Client: An asparagine on a target helix sits at the heart of this site, hydrogen-bonded to several residues of my antibody's CDR-H3. The target is the signal recognition particle 19 kDa protein from Desulfurococcales.

Its sequence: MSRDYKGRKIVIYPQYIDSTIPRSRGRRIPRNLAVSKPKIEEIIKAANELGLNPQYEESAYPKYWWMKGRVIVDKVGSKLNTLKIIAKKIKDLRK

My starting Fv: VH: QVQLVQSGAEVKKPGASVKVSCKASGYTSKYYYINWMRQAPGQGLEWMGWIFLSDGDTTYADKFQGRVTFTLDTSISTAYMELSRLRSDDTAVYYCARPKYTSRRYFAYWGQGTLVTVSS VL: DVVMTQSPLSLPVTLGQPASISCRSSQSLDYAGVSRFLHWYLQKPGQSPQLLIYLASKRASGVPDRFSGSGSGTDFTLKISRVEAEDVGVYYCMQSLNGLSTFGQGTKLEIK

Predicted structure:
Amino acid sequence: MSRDYKGRKIVIYPQYIDSTIPRSRGRRIPRNLAVSKPKIEEIIKAANELGLNPQYEESAYPKYWWMKGRVIVDKVGSKLNTLKIIAKKIKDLRK
Amino acid sequence: QVQLVQSGAEVKKPGASVKVSCKASGYTSKYYYINWMRQAPGQGLEWMGWIFLSDGDTTYADKFQGRVTFTLDTSISTAYMELSRLRSDDTAVYYCARPKYTSRRYFAYWGQGTLVTVSS
Amino acid sequence: DVVMTQSPLSLPVTLGQPASISCRSSQSLDYAGVSRFLHWYLQKPGQSPQLLIYLASKRASGVPDRFSGSGSGTDFTLKISRVEAEDVGVYYCMQSLNGLSTFGQGTKLEIK
């Protein structure tokens, strides 16, 4: 088995790590670990800094402005862990 | 299929500037990086930096800081590399390249190269 | 700056025989325990470089399985199990640890 990659990929929507959105509306990490209104380019930059090989996918319905695209990244440990380290990196890049 | 097509060869005198274009086709996203490399005749590859199409964010290798500028025209999917105060040792083939996806770490697609000759 | 050192710089090989190219970095290219920011390119005569191996060991699309990459930390290897005529060219390793890339000097592979 290849030893260069062990995890699967995960899909990240901006709302998963958005501190302005309650969990009932799609946030998947604790609010204190999330970031306010993360942009797709911030997720891409964070994933690139972390070496997670980001892949952007457009929304299936691009003319519906609220249906934003998504970023697919390599998984680091759990899905939750990957979301947390992405959010932390975005916070660091904003400083 | 992604293609990167560069502008044609140029001959410049020392002290001049050169601007090389790199036009991408087969892709509509703004979320990718263009990297620039050069290769002097008979020499190895040298990385010059990158630009992110989404917001124009740039990084330059220290060697070129202050002499090189990357710019974009996103309306025609074209990146530009401008090198100023040219010297004879800037004679090289200049390449643009990009990753397959949005990763900036490794370059799957390369332009055909642009020979820039700097001679008196 | 991360310095990349390749060996050998010239590699004459008999057709059908294996070949091995070494790349050493001045710093570990392992990141976060998951990524190894070392990549291999081939530049065939008169052509632009092409990606062979990324992240130390992953083959790029369309690259034959006779090419393999391995290594971690500061020591990396590209292997060709059976050299073919179309493998002639210059092989470069490249690090991208901090988003700032550095190439090795190149290894010229020739059929002897």

Consultant: That is N48. Target residues take no prefix, while H: and L: mark the antibody's heavy and light chains, each numbered sequentially rather than by an antibody scheme. Every structure and binding verdict here comes from computation, not experiment.

At the start, H:Y31 and H:F52 lie against the helix around I44, and H:D55 and H:D57 form salt bridges with K45. CDR-H3 spans N48 and the stretch from N53 to Y56, while CDR-L1 meets L50 and G51.

Client: What does H:T102D+H:R104I, in CDR-H3, do?

Consultant: The modelled interaction gets weaker. Aspartate trades threonine's hydrogen bonds to the P54 and Q55 backbone for one to the Y56 backbone, and stops packing against Y56. Isoleucine reaches G51 and N53 but gives up arginine's salt bridge with E49. A charge beside hydrophobic I44 may be costly, though this trial cannot separate the substitutions.

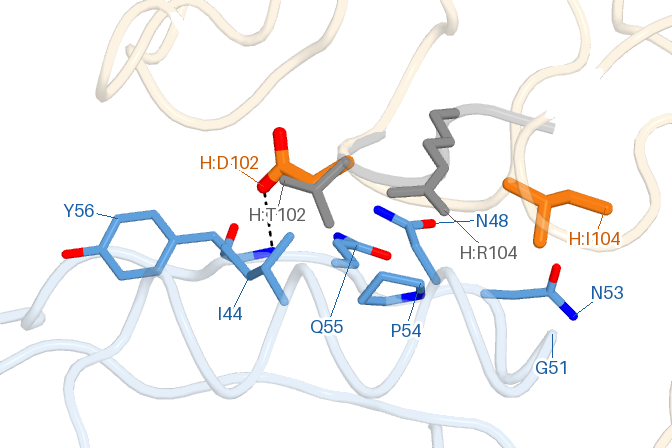
H:T102D+H:R104I near I44, N48, P54 and Y56, with old side chains gray, new ones orange and target residues blue. Throughout, dashed lines are the polar contacts of just the one model drawn; the description keeps to bonds found in a majority of the models.

Client: And H:Y31Q, in CDR-H1?

Consultant: It is expected to hurt. Tyrosine covers I40, E41, I44 and Y56, whereas glutamine reaches only I44. A broad aromatic ring probably suits this largely hydrophobic patch better than a flexible amide.

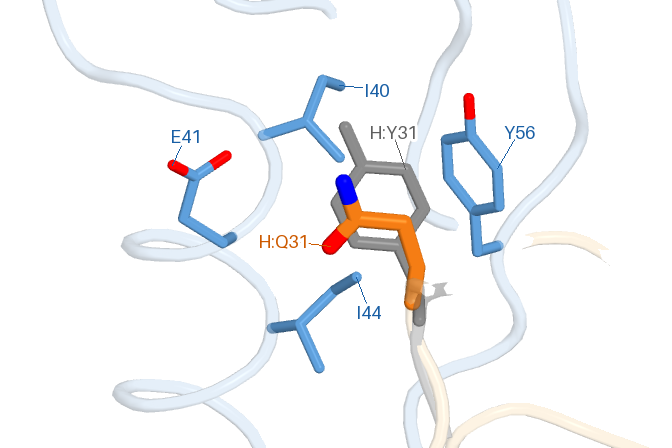
H:Y31Q with I40, E41, I44 and Y56.

Client: What about H:Y101H, in CDR-H3?

Consultant: It is predicted to be tolerated, without gain, so the starting design remains the running best. Histidine rests against Q55 as tyrosine does, suggesting that either ring serves.

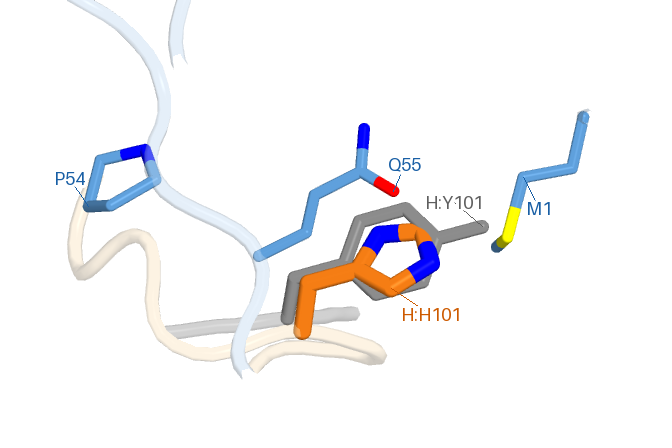
H:Y101H beside P54 and Q55.

Client: How does H:T102L fare, next door?

Consultant: This substitution is predicted to be damaging. Leucine adds packing against P54 and Q55, and H:S54 gains a hydrogen bond to E41. However, threonine's bond to the Q55 backbone disappears, and backbone pairing with P54 shifts from H:S103 to H:L102. My inference is that the extra bulk fits poorly where the two backbones approach.

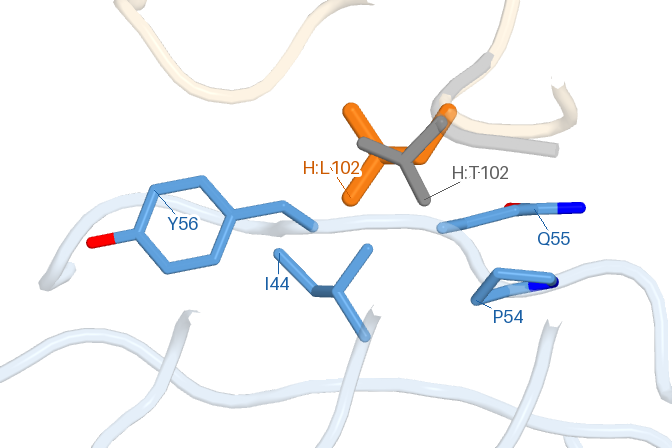
H:T102L among I44, P54, Q55 and Y56.

Client: What happens with H:Y31Q+H:T102F?

Consultant: The modelled interaction gets much weaker, and no reliable pose emerges. Glutamine removes the ring covering the I44 patch, already unfavorable alone. Phenylalanine may add crowding where threonine bonds to the target backbone, but its contacts are unknown.

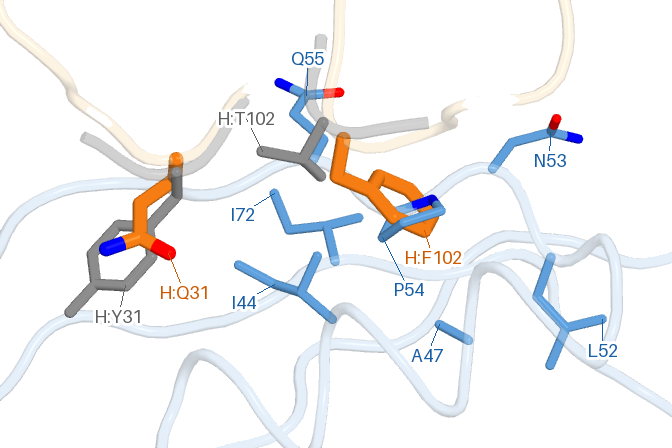
H:Y31Q+H:T102F laid onto the earlier design's pose, with target residues including I44, P54 and Q55.

Client: And L:S35L, in CDR-L1?

Consultant: It is expected to hurt badly. Serine hydrogen-bonds to the G51 backbone; with leucine, the antibody cannot be placed with confidence. Leucine lacks the hydroxyl and may simply be too large to sit so near the target loop.

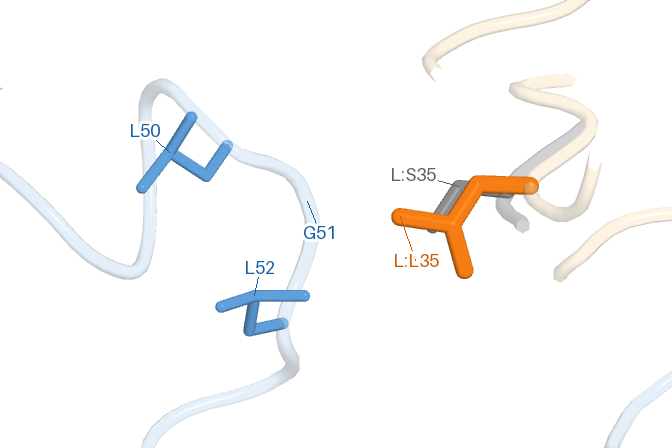
L:S35L laid onto the earlier design's pose, beside L50, G51 and L52.

Client: What does H:Y31N give?

Consultant: A far weaker modelled interaction. The pose is too uncertain to assign new contacts. Like glutamine, asparagine presumably cannot replace the ring's coverage of I40, E41, I44 and Y56, and it has even less reach.

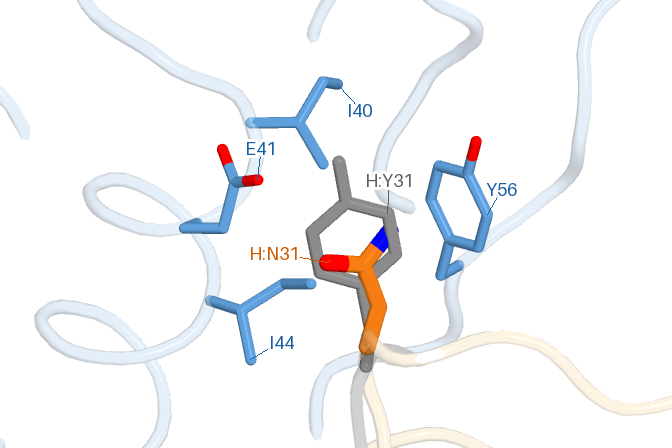
H:Y31N with I40, E41, I44 and Y56.

Client: How about L:R36L, in CDR-L1?

Consultant: It is predicted to be damaging. The arginine has no persistent target contact, yet the leucine variant has no dependable pose. Direct contacts do not explain this result.

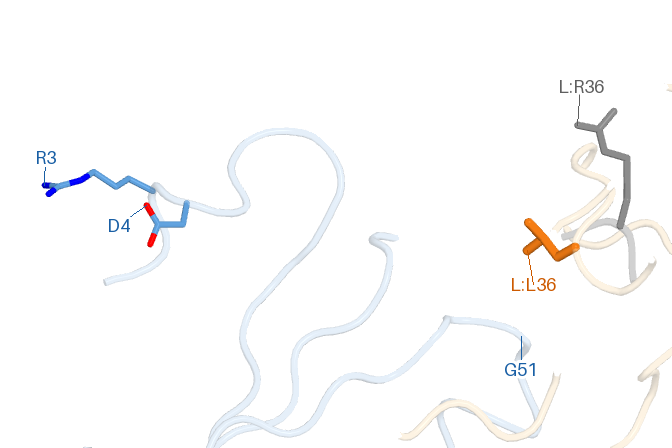
L:R36L with R3, D4 and G51.

Client: What about H:T102S, in CDR-H3?

Consultant: The modelled interaction gets stronger, and this becomes the running best. Serine keeps the I44 contact and the backbone hydrogen bond to N48. It packs against P54 instead of Y56, pairs backbone to backbone with P54, and bonds to the backbone of Y56 instead of Q55. Shedding threonine's methyl group plausibly lets the loop settle more comfortably.

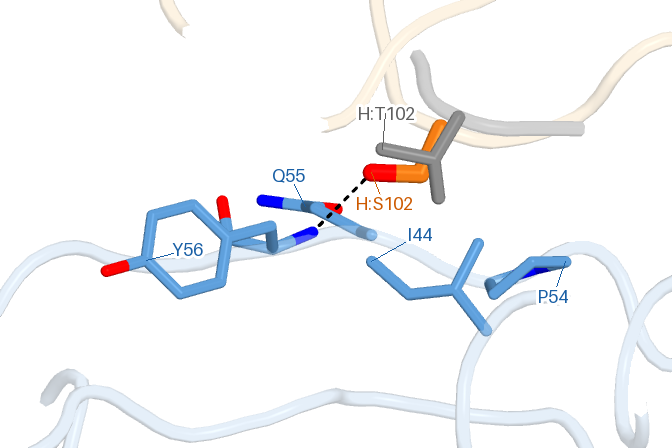
H:T102S among I44, P54, Q55 and Y56.

Client: On that background, what does L:S35A+L:N98G do, in CDR-L1 and CDR-L3?

Consultant: The modelled interaction is essentially unchanged, so the pair is not kept. L:S35 now only grazes G51, N53 and D74, and alanine makes no lasting contact; neither does L:N98 or its replacement. Elsewhere, H:Y106 gains a hydrogen bond to N53 and L:Y31 meets E49, while H:S103 leaves N53.

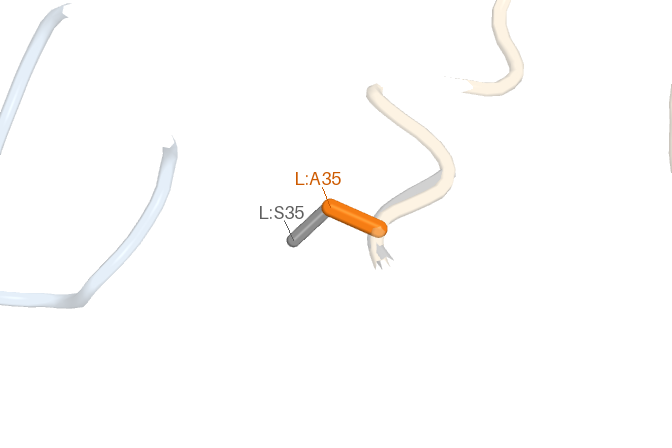
L:S35A, with the old binder laid onto the new pose and no target residue near enough to draw.

Client: And H:R105N+L:S35A, in CDR-H3 and CDR-L1?

Consultant: Together they are predicted to be advantageous, and both join the running best. Asparagine preserves arginine's hydrogen bond to the N48 backbone, while alanine just brushes L50 and G51. Hydrogen bonds appear from H:Y106 to N53 and from L:Y31 to K89, along with a salt bridge from L:K58 to D74. H:Y33 loses a bond to N48, and H:S103 its packing against N53. The benefit may come from this wider rearrangement, but neither substitution is tested alone.

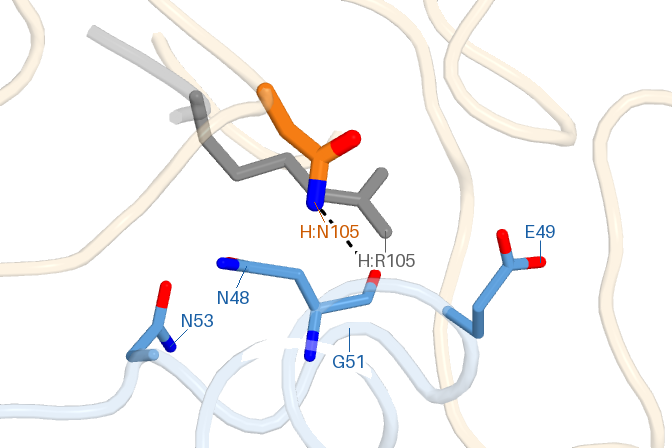
H:R105N near N48, E49, G51 and N53.

Client: What does H:R104G do, one residue earlier in CDR-H3?

Consultant: It is predicted to be tolerated, but is not carried forward. Glycine retains the backbone bond to N48 while losing the packing there and the E49 salt bridge. H:Y33 regains its N48 bond, H:S102 meets Q55, L:Y31 swaps its K89 bond for packing against I85, and L:V34 leaves V76. The arginine side chain seems dispensable, perhaps because other contacts compensate.

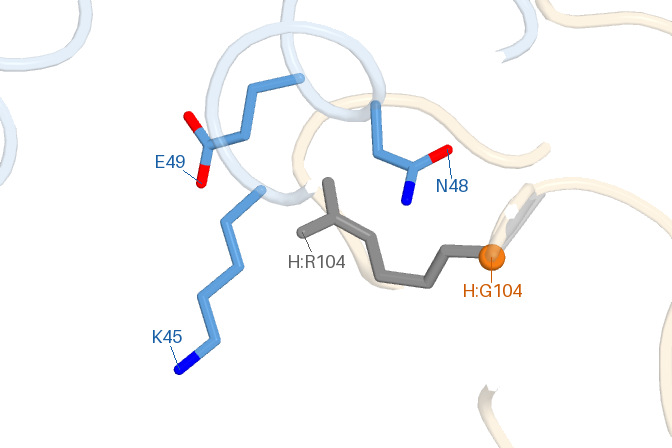
H:R104G beside K45, N48 and E49.

Client: How does H:P99G fare, near the base of that loop?

Consultant: It is expected to help, and enters the running best. Neither proline nor glycine holds a steady target contact, and the hydrogen bonds from H:S102 to Y56 and from H:S103 to P54 actually disappear. The contacts do not account for the gain; releasing proline's backbone constraint is one possibility.

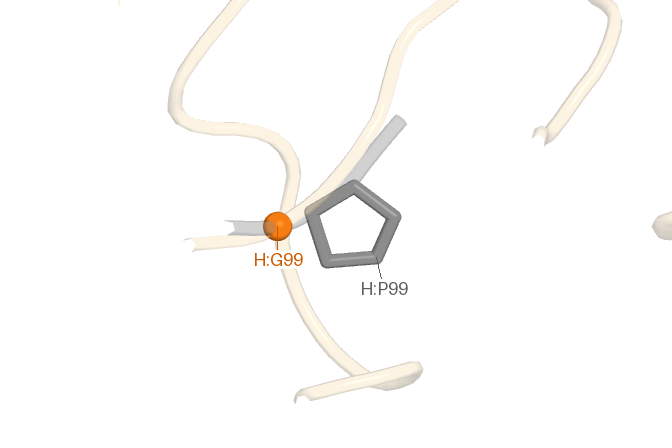
H:P99G, with no target residue close enough to show.

Client: What about H:F52E+H:S102M, in CDR-H2 and CDR-H3?

Consultant: The pair is predicted to be severely damaging. Glutamate forms a salt bridge with K45 but forfeits phenylalanine's packing against E41, I44 and K45, and H:S54 loses its hold on E41. Methionine keeps serine's backbone bonds and adds contact with Q55 and Y56, much like leucine earlier. Lost aromatic coverage, added bulk or both could be responsible.

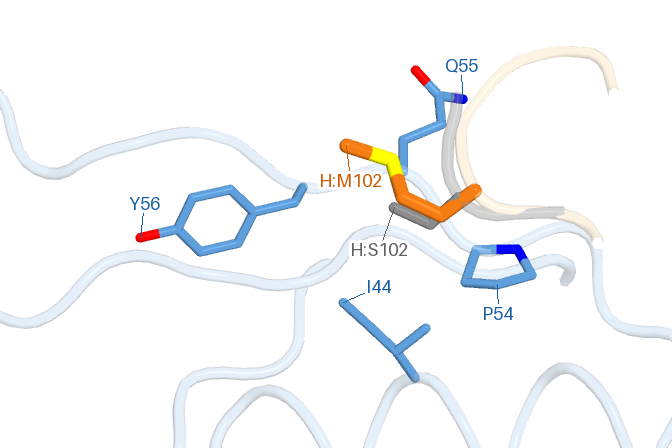
H:S102M among I44, P54, Q55 and Y56.

Client: And H:Y101S, in CDR-H3?

Consultant: The modelled interaction holds about level, so tyrosine stays. Serine still touches Q55 and adds a hydrogen bond to the Y56 backbone. Taken with histidine, this suggests a permissive position that needs no ring.

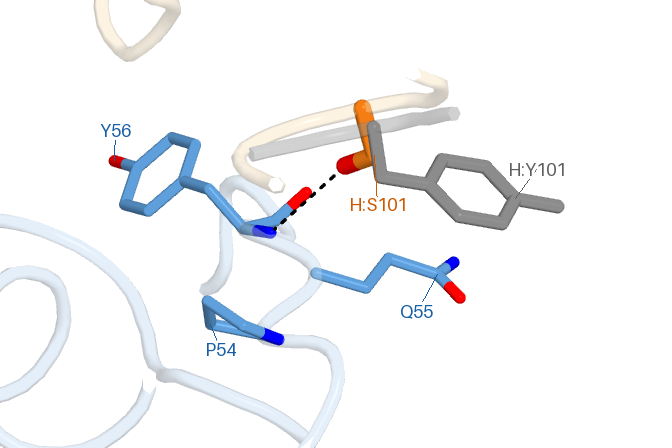
H:Y101S beside P54, Q55 and Y56.

Client: Which design comes out best overall?

Consultant: The one carrying H:P99G+H:T102S+H:R105N+L:S35A. Its modelled interaction is much stronger than the starting design's, and its interface is predicted with confidence.

Its sequence: VH: QVQLVQSGAEVKKPGASVKVSCKASGYTSKYYYINWMRQAPGQGLEWMGWIFLSDGDTTYADKFQGRVTFTLDTSISTAYMELSRLRSDDTAVYYCARGKYSSRNYFAYWGQGTLVTVSS VL: DVVMTQSPLSLPVTLGQPASISCRSSQSLDYAGVARFLHWYLQKPGQSPQLLIYLASKRASGVPDRFSGSGSGTDFTLKISRVEAEDVGVYYCMQSLNGLSTFGQGTKLEIK

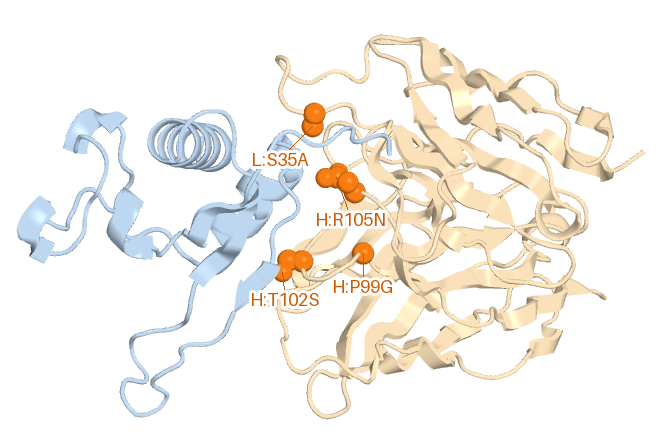
The whole final complex, with the target pale blue, the binder pale orange and side chains that differ from the start as orange spheres.

Client: So what does this target want from a binder?

Consultant: The predictions favor aromatic cover around I44, most clearly from H:Y31 and probably from H:F52. Acidic H:D55 and H:D57 pair with K45, though neither is varied. In CDR-H3 they favor backbone hydrogen bonds to N48 and P54, a small polar residue at H:102 and glycine at H:99. H:N105 and L:A35 are favored as a pair, with the light chain reaching D74 and K89. H:101 and H:104 appear more forgiving.

They argue against amides at H:31, bulk at H:102, and leucine at L:35 or L:36. Extra contacts alone do not guarantee a stronger modelled interaction.